Side-chain changes in a minibinder against a YHS domain-containing protein

The starting design was a 66-residue, three-helix minibinder that lay against its target mainly through its second and third helices. The target was a YHS domain-containing protein from Methylobacterium, or possibly one domain of it. All structures and binding effects described here were computed rather than measured.

Target sequence: MWLTRRNLLAIAGAALPGAAAGAPGAPGGLALRGFDAVSYFLPYGPQAGSPAHEIAWRGRGWRFASASNRAAFARDPEVYAPRLGGHDPVGVLEGRIVDADPLVFALFEGRLYLFRDSARRDRMIAGLAEEPGLIVRAESLWPKLDRLQDGEPG

Starting design: QKYIATKEEIKEHIRKLRKEFLAAGYTDDAADYVLFFLKVQKFLKKEYPDYSELQIQSFVREVQAE

Here is the predicted structure of the unmutated complex.
Amino acid sequence: MWLTRRNLLAIAGAALPGAAAGAPGAPGGLALRGFDAVSYFLPYGPQAGSPAHEIAWRGRGWRFASASNRAAFARDPEVYAPRLGGHDPVGVLEGRIVDADPLVFALFEGRLYLFRDSARRDRMIAGLAEEPGLIVRAESLWPKLDRLQDGEPG
Amino acid sequence: QKYIATKEEIKEHIRKLRKEFLAAGYTDDAADYVLFFLKVQKFLKKEYPDYSELQIQSFVREVQAE
Repeated sequence: MWLTRRNLLAIAGAALPGAAAGAPGAPGGLALRGFDAVSYFLPYGPQAGSPAHEIAWRGRGWRFASASNRAAFARDPEVYAPRLGGHDPVGVLEGRIVDADPLVFALFEGRLYLFRDSARRDRMIAGLAEEPGLIVRAESLWPKLDRLQDGEPG
Repeated sequence: QKYIATKEEIKEHIRKLRKEFLAAGYTDDAADYVLFFLKVQKFLKKEYPDYSELQIQSFVREVQAE
């Protein structure tokens, strides 16, 4: 059983140089419109973050509802950061960059995905029932779309 | 006839795993809370294959909210 040995499951933790408190105002603006990325994994759903608990990561400001949530993100930001750059996976499957609503989300295979609306989320859930590899396909398509987006500063 | 565990049986299993987690020295900070959430979901998906990922996820969330 994984709980009988701490060494059974690696704790993803690295001391990141950017983990210091007080790194305000990243040039790319606020990630998740200021919602707390860690809170999506907690039982009470997404919560608004505070400027008092902020870290700069990948050119954006990330805000958290608590010091504990900020510390969790700082240890391993890729555990919590939304996949596909925070864009709607249905859009990615169609070859499009579609902005998402930070209140419309799902966790698939332990990773955060955001959707423009609940209808798109429902389509993704139904699609996964028919094609279990649908998320893997979206993930495989994302790098090309991401590179095209990178050619347009913003 | 195939037996399918009930929601309450699965939740009791999660409670036992949470007791073991805390007894192993983990805490209630956000990182450990999420570690439990992610690891237990992965285990339970294999243990209870008649339930969807979203159902398992909901059961774990309910126990962690107690």

Binder helix 2 covered target Phe41, Leu42 and Tyr80, and joined helix 1 around target Trp2. Helix 3 made hydrogen bonds to the target backbone at Tyr40, Leu42, Leu107 and Glu109, while binder Lys45 formed a salt bridge with that glutamate.

The first design carried Tyr33Gln in binder helix 2, where the tyrosine had rested on target Leu42 and Pro43. Predicted binding was improved, and this became the working design. The glutamine touched only Leu42, but binder Val34, Gln64 and Ala65 gained contacts with target Leu42, Pro43 and Tyr44, respectively. Removing the ring may have let helix 3 settle against this loop.

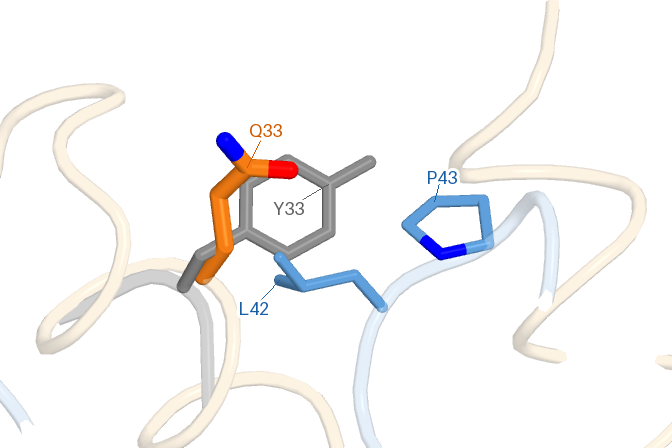
Tyr33Gln beside target Leu42 and Pro43, with the old side chain in gray, the new one in orange and target residues in blue. Here and below, any dashes link polar atoms that lie close in one sampled model; only those that persist from model to model count as bonds in the text.

Ala31Arg replaced a helix 2 alanine that sat against target Ala72. The design ranked lower and was set aside. The arginine reached target Arg75 as well, and binder Ala65 lost its hydrogen bond to target Tyr44. Bringing two positive charges together was a likely cost.

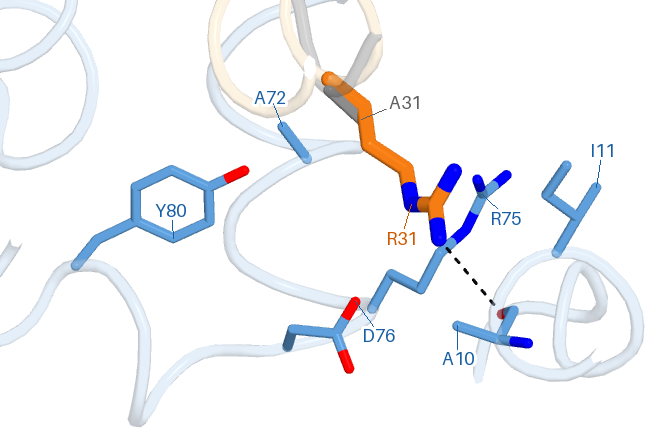
Ala31Arg near target Ala72, Arg75 and Tyr80, with the old binder laid onto the new pose.

Ala65Lys changed the end of helix 3, where the alanine touched target Tyr44 and made a backbone hydrogen bond to it. The mutation was predicted to be beneficial and was kept. The lysine gave up that bond but lay along both Pro43 and Tyr44, and binder Lys39 gained a contact with target Asn7. Broader coverage of the loop may have been part of the reason.

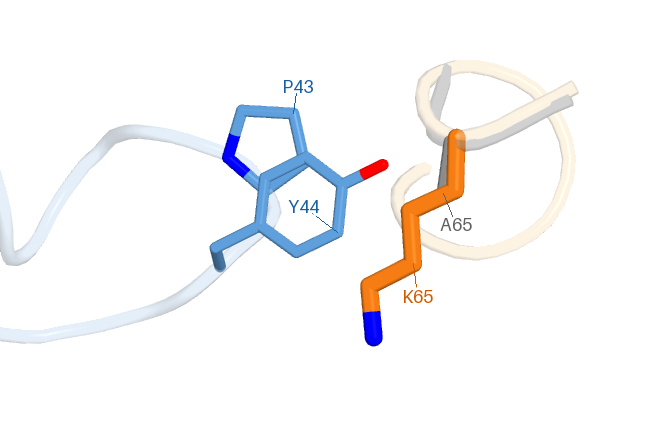
Ala65Lys beside target Pro43 and Tyr44, with the old binder laid onto the new pose.

Lys39Arg altered a helix 2 lysine lying against target Trp2 and Asn7. Predicted binding was essentially unchanged, so the lysine stayed. The arginine traded those contacts for a hydrogen bond to the Asn7 backbone, apparently an even exchange.

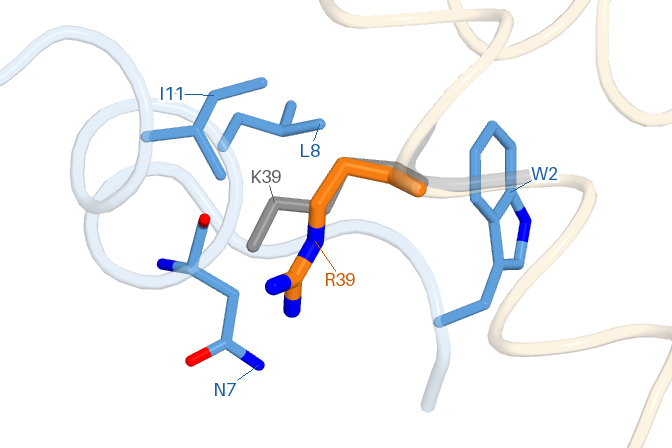
Lys39Arg with target Trp2, Asn7, Leu8 and Ile11.

Arg61Lys replaced the helix 3 arginine that hydrogen-bonded to the backbone of target Tyr40 and Leu42. It scored above the working design and joined Tyr33Gln/Ala65Lys. The lysine kept the bond to Tyr40, lost the one to Leu42, and rested against Leu42 and Pro43. Its slimmer, flexible chain perhaps suited these nonpolar residues better than a broad guanidinium group did.

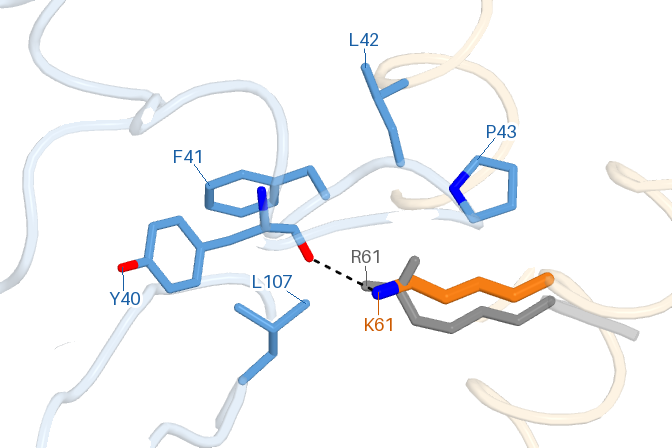
Arg61Lys with target Tyr40, Phe41, Leu42 and Pro43.

Gln64Met changed a helix 3 glutamine that leaned on target Pro43. The mutation was predicted to be neutral and was not adopted. Methionine made the same contact, suggesting that the glutamine's amide was not essential there.

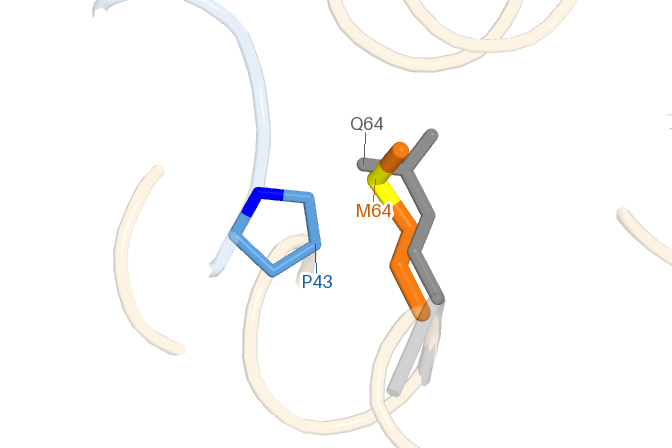
Gln64Met beside target Pro43.

Lys65Ser shortened the side chain lying along target Pro43 and Tyr44. This design ranked about level with the working design, which retained lysine. Serine touched both residues and restored the backbone hydrogen bond to Tyr44, so a positive charge was probably unnecessary here.

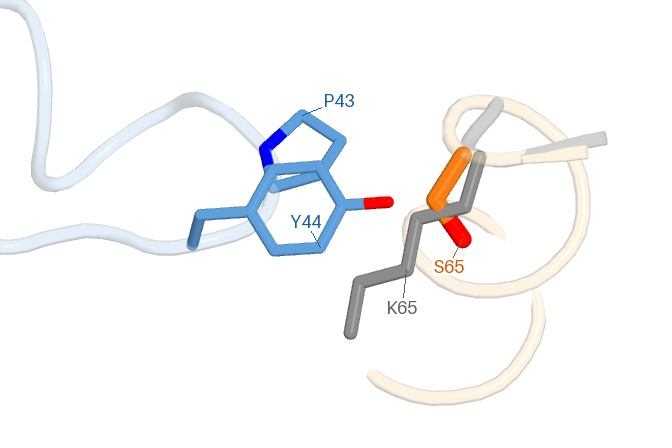
Lys65Ser beside target Pro43 and Tyr44.

Glu53Met replaced a helix 3 glutamate that touched target Phe108 and hydrogen-bonded to the backbone of target Glu109, close to that residue's negative charge. Predicted binding was greatly reduced. Methionine found no stable contact, the salt bridge from binder Lys45 disappeared, and binder Lys61 came away from target Leu42. The glutamate's hydrogen bond seemed to matter more than any repulsion between the two acids.

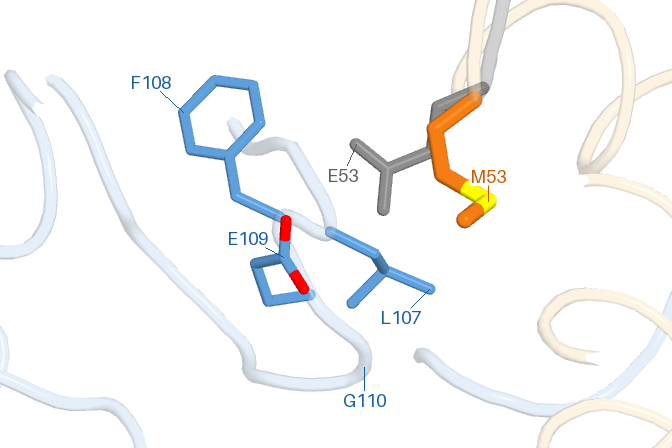
Glu53Met with target Leu107, Phe108, Glu109 and Gly110.

Ala31Ser added a hydroxyl to the alanine facing target Ala72. It was predicted to be tolerated, with no real gain, and was not carried forward. The serine only grazed target Ala72, Arg75 and Tyr80. Taken with the arginine result, this suggested that a small, uncharged residue suited the position.

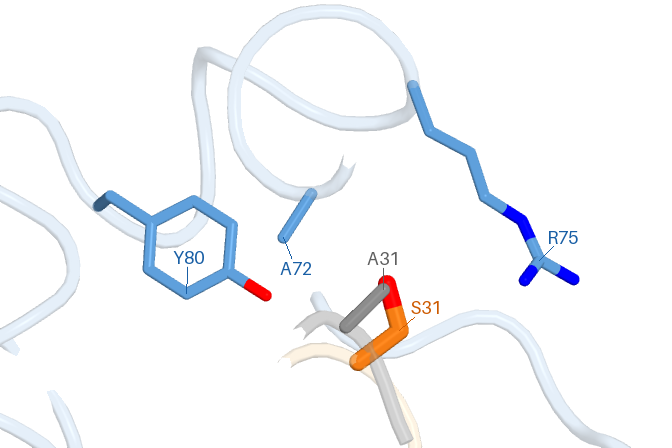
Ala31Ser near target Ala72, Arg75 and Tyr80.

Leu17Ile changed a helix 1 leucine that contacted target Trp2 in the working design. It ranked far lower. Isoleucine made no lasting target contact, and although binder Tyr26 gained hydrogen bonds to the backbone of target Leu3 and Thr4, binder Lys61 and Gln64 lost contacts across target Tyr40 to Pro43. Moving the side chain's branch toward the backbone may have spoiled the fit at Trp2 and disturbed the wider interface.

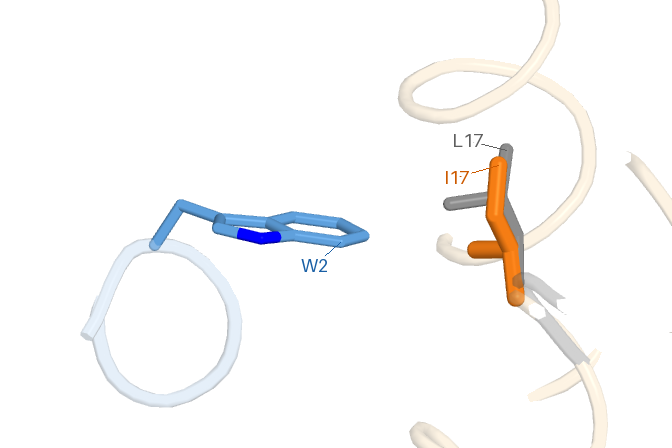
Leu17Ile beside target Trp2.

Glu53Lys reversed the charge of the glutamate that met target Phe108 and the Glu109 backbone. The mutation was predicted to be strongly deleterious. The binder could not be placed reliably on the target, so its contacts were unknown. Lysine might attract Glu109, but its side chain cannot accept a hydrogen bond, and losing that bond could explain both results at this position.

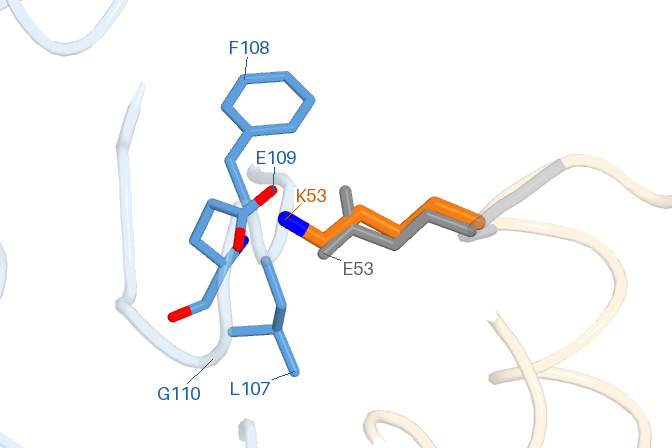
Glu53Lys laid onto the earlier design's pose, near target Phe108 and Glu109.

Asp32Glu lengthened a helix 2 aspartate that had no consistent contact with the target. The design scored far below the working design. Glutamate made no such contact either, yet the binder shifted and its Lys61 left target Leu42. The contacts did not explain so large an effect.

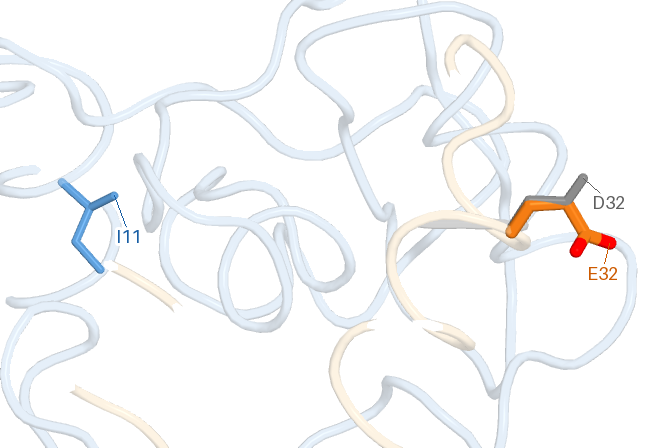
Asp32Glu near target Ile11.

Gln64Trp put an aromatic side chain in place of the glutamine on target Pro43. It was predicted to be highly damaging. Tryptophan kept that contact and added a backbone hydrogen bond to target Tyr44, but the binder moved. Its Gln33 left target Leu42, its Phe37 slid from target Leu107 to Leu42 and Pro43, and its Lys45 lost the salt bridge. Since methionine had been tolerated, the ring's bulk was the likely cause.

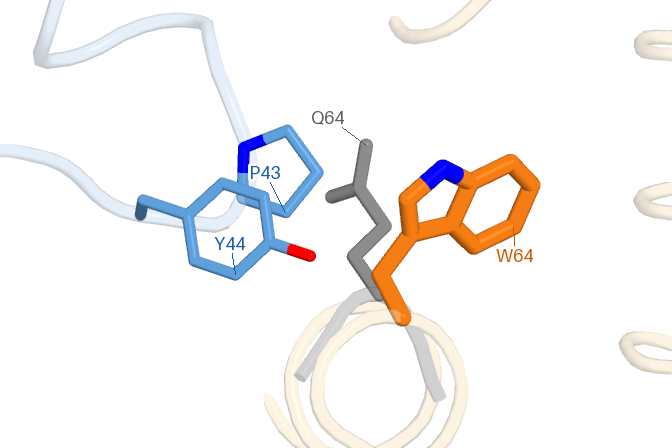
Gln64Trp beside target Pro43 and Tyr44, with the old binder laid onto the new pose.

Phe21Leu replaced a helix 1 ring that lay against target Trp2 and Leu3. Predicted binding was sharply reduced, and no dependable model of the complex emerged. Leucine may have lacked the broad, flat surface needed to hold these residues, though there were no contacts to confirm it.

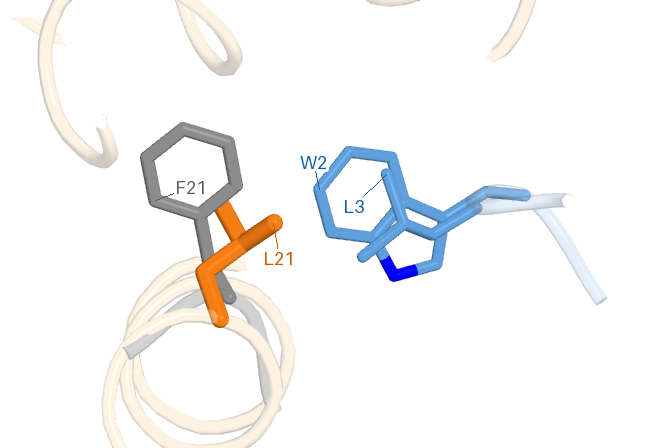
Phe21Leu laid onto the earlier design's pose, beside target Trp2 and Leu3.

Lys65His exchanged the lysine on target Pro43 and Tyr44 for an imidazole side chain. The design ranked much lower. Histidine kept both contacts and hydrogen-bonded to Tyr44, while binder Tyr26 gained a bond to the backbone of target Thr4. These contacts left the drop unexplained, and covering the loop was evidently not enough.

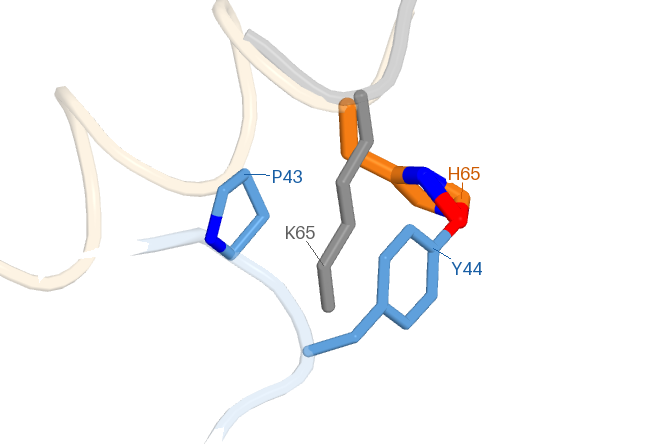
Lys65His beside target Pro43 and Tyr44.

Val34Ile added one carbon to the helix 2 valine nestled among target Phe41, Leu42 and Tyr80. It scored far below the working design. Isoleucine touched the same residues, but binder Ala30, a turn away, lost its backbone hydrogen bond to target Ser68 and its contacts with Ser68 and Asn69. The extra bulk probably lifted the start of the helix off the target.

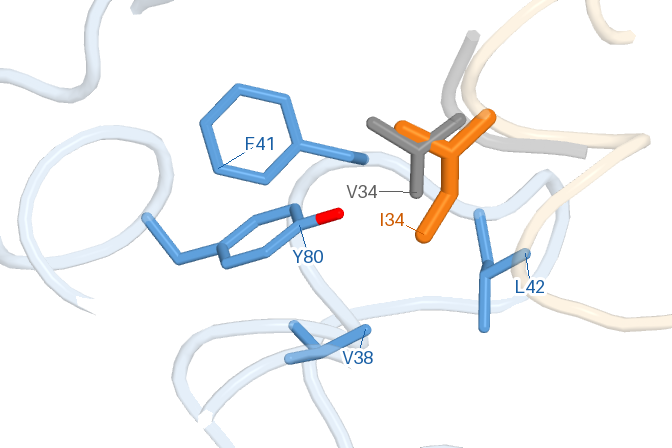
Val34Ile among target Val38, Phe41, Leu42 and Tyr80.

The best design overall was Tyr33Gln/Arg61Lys/Ala65Lys. It ranked far higher than the starting design in predicted binding, and its interface was modelled with confidence.

Final design: QKYIATKEEIKEHIRKLRKEFLAAGYTDDAADQVLFFLKVQKFLKKEYPDYSELQIQSFVKEVQKE

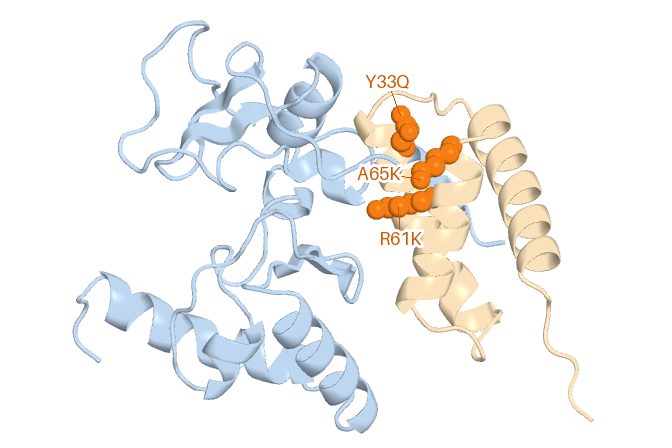
The final complex, with the target in pale blue, the binder in pale orange and the side chains that differ from the start as orange spheres.

The predictions favored a binder that surrounded target Trp2 with hydrophobic side chains, namely leucine at 17 and phenylalanine at 21, alongside the untested Phe36, Val40 and Phe43. In helix 2 they favored valine at 34 against target Phe41, Leu42 and Tyr80, a small uncharged residue at 31, and aspartate over glutamate at 32. At target Phe108 and Glu109, they favored a glutamate at binder position 53 to accept the backbone hydrogen bond, with the binder's Lys45 salt bridge intact.

Along the target loop from Leu42 to Tyr44, the preferred binder residues were glutamine at 33, lysine at 61, glutamine or methionine at 64, and lysine or serine at 65. The predictions argued against the rings tried at 33, 64 and 65, a positive charge beside target Arg75, and even conservative swaps at 17, 21, 32 and 34.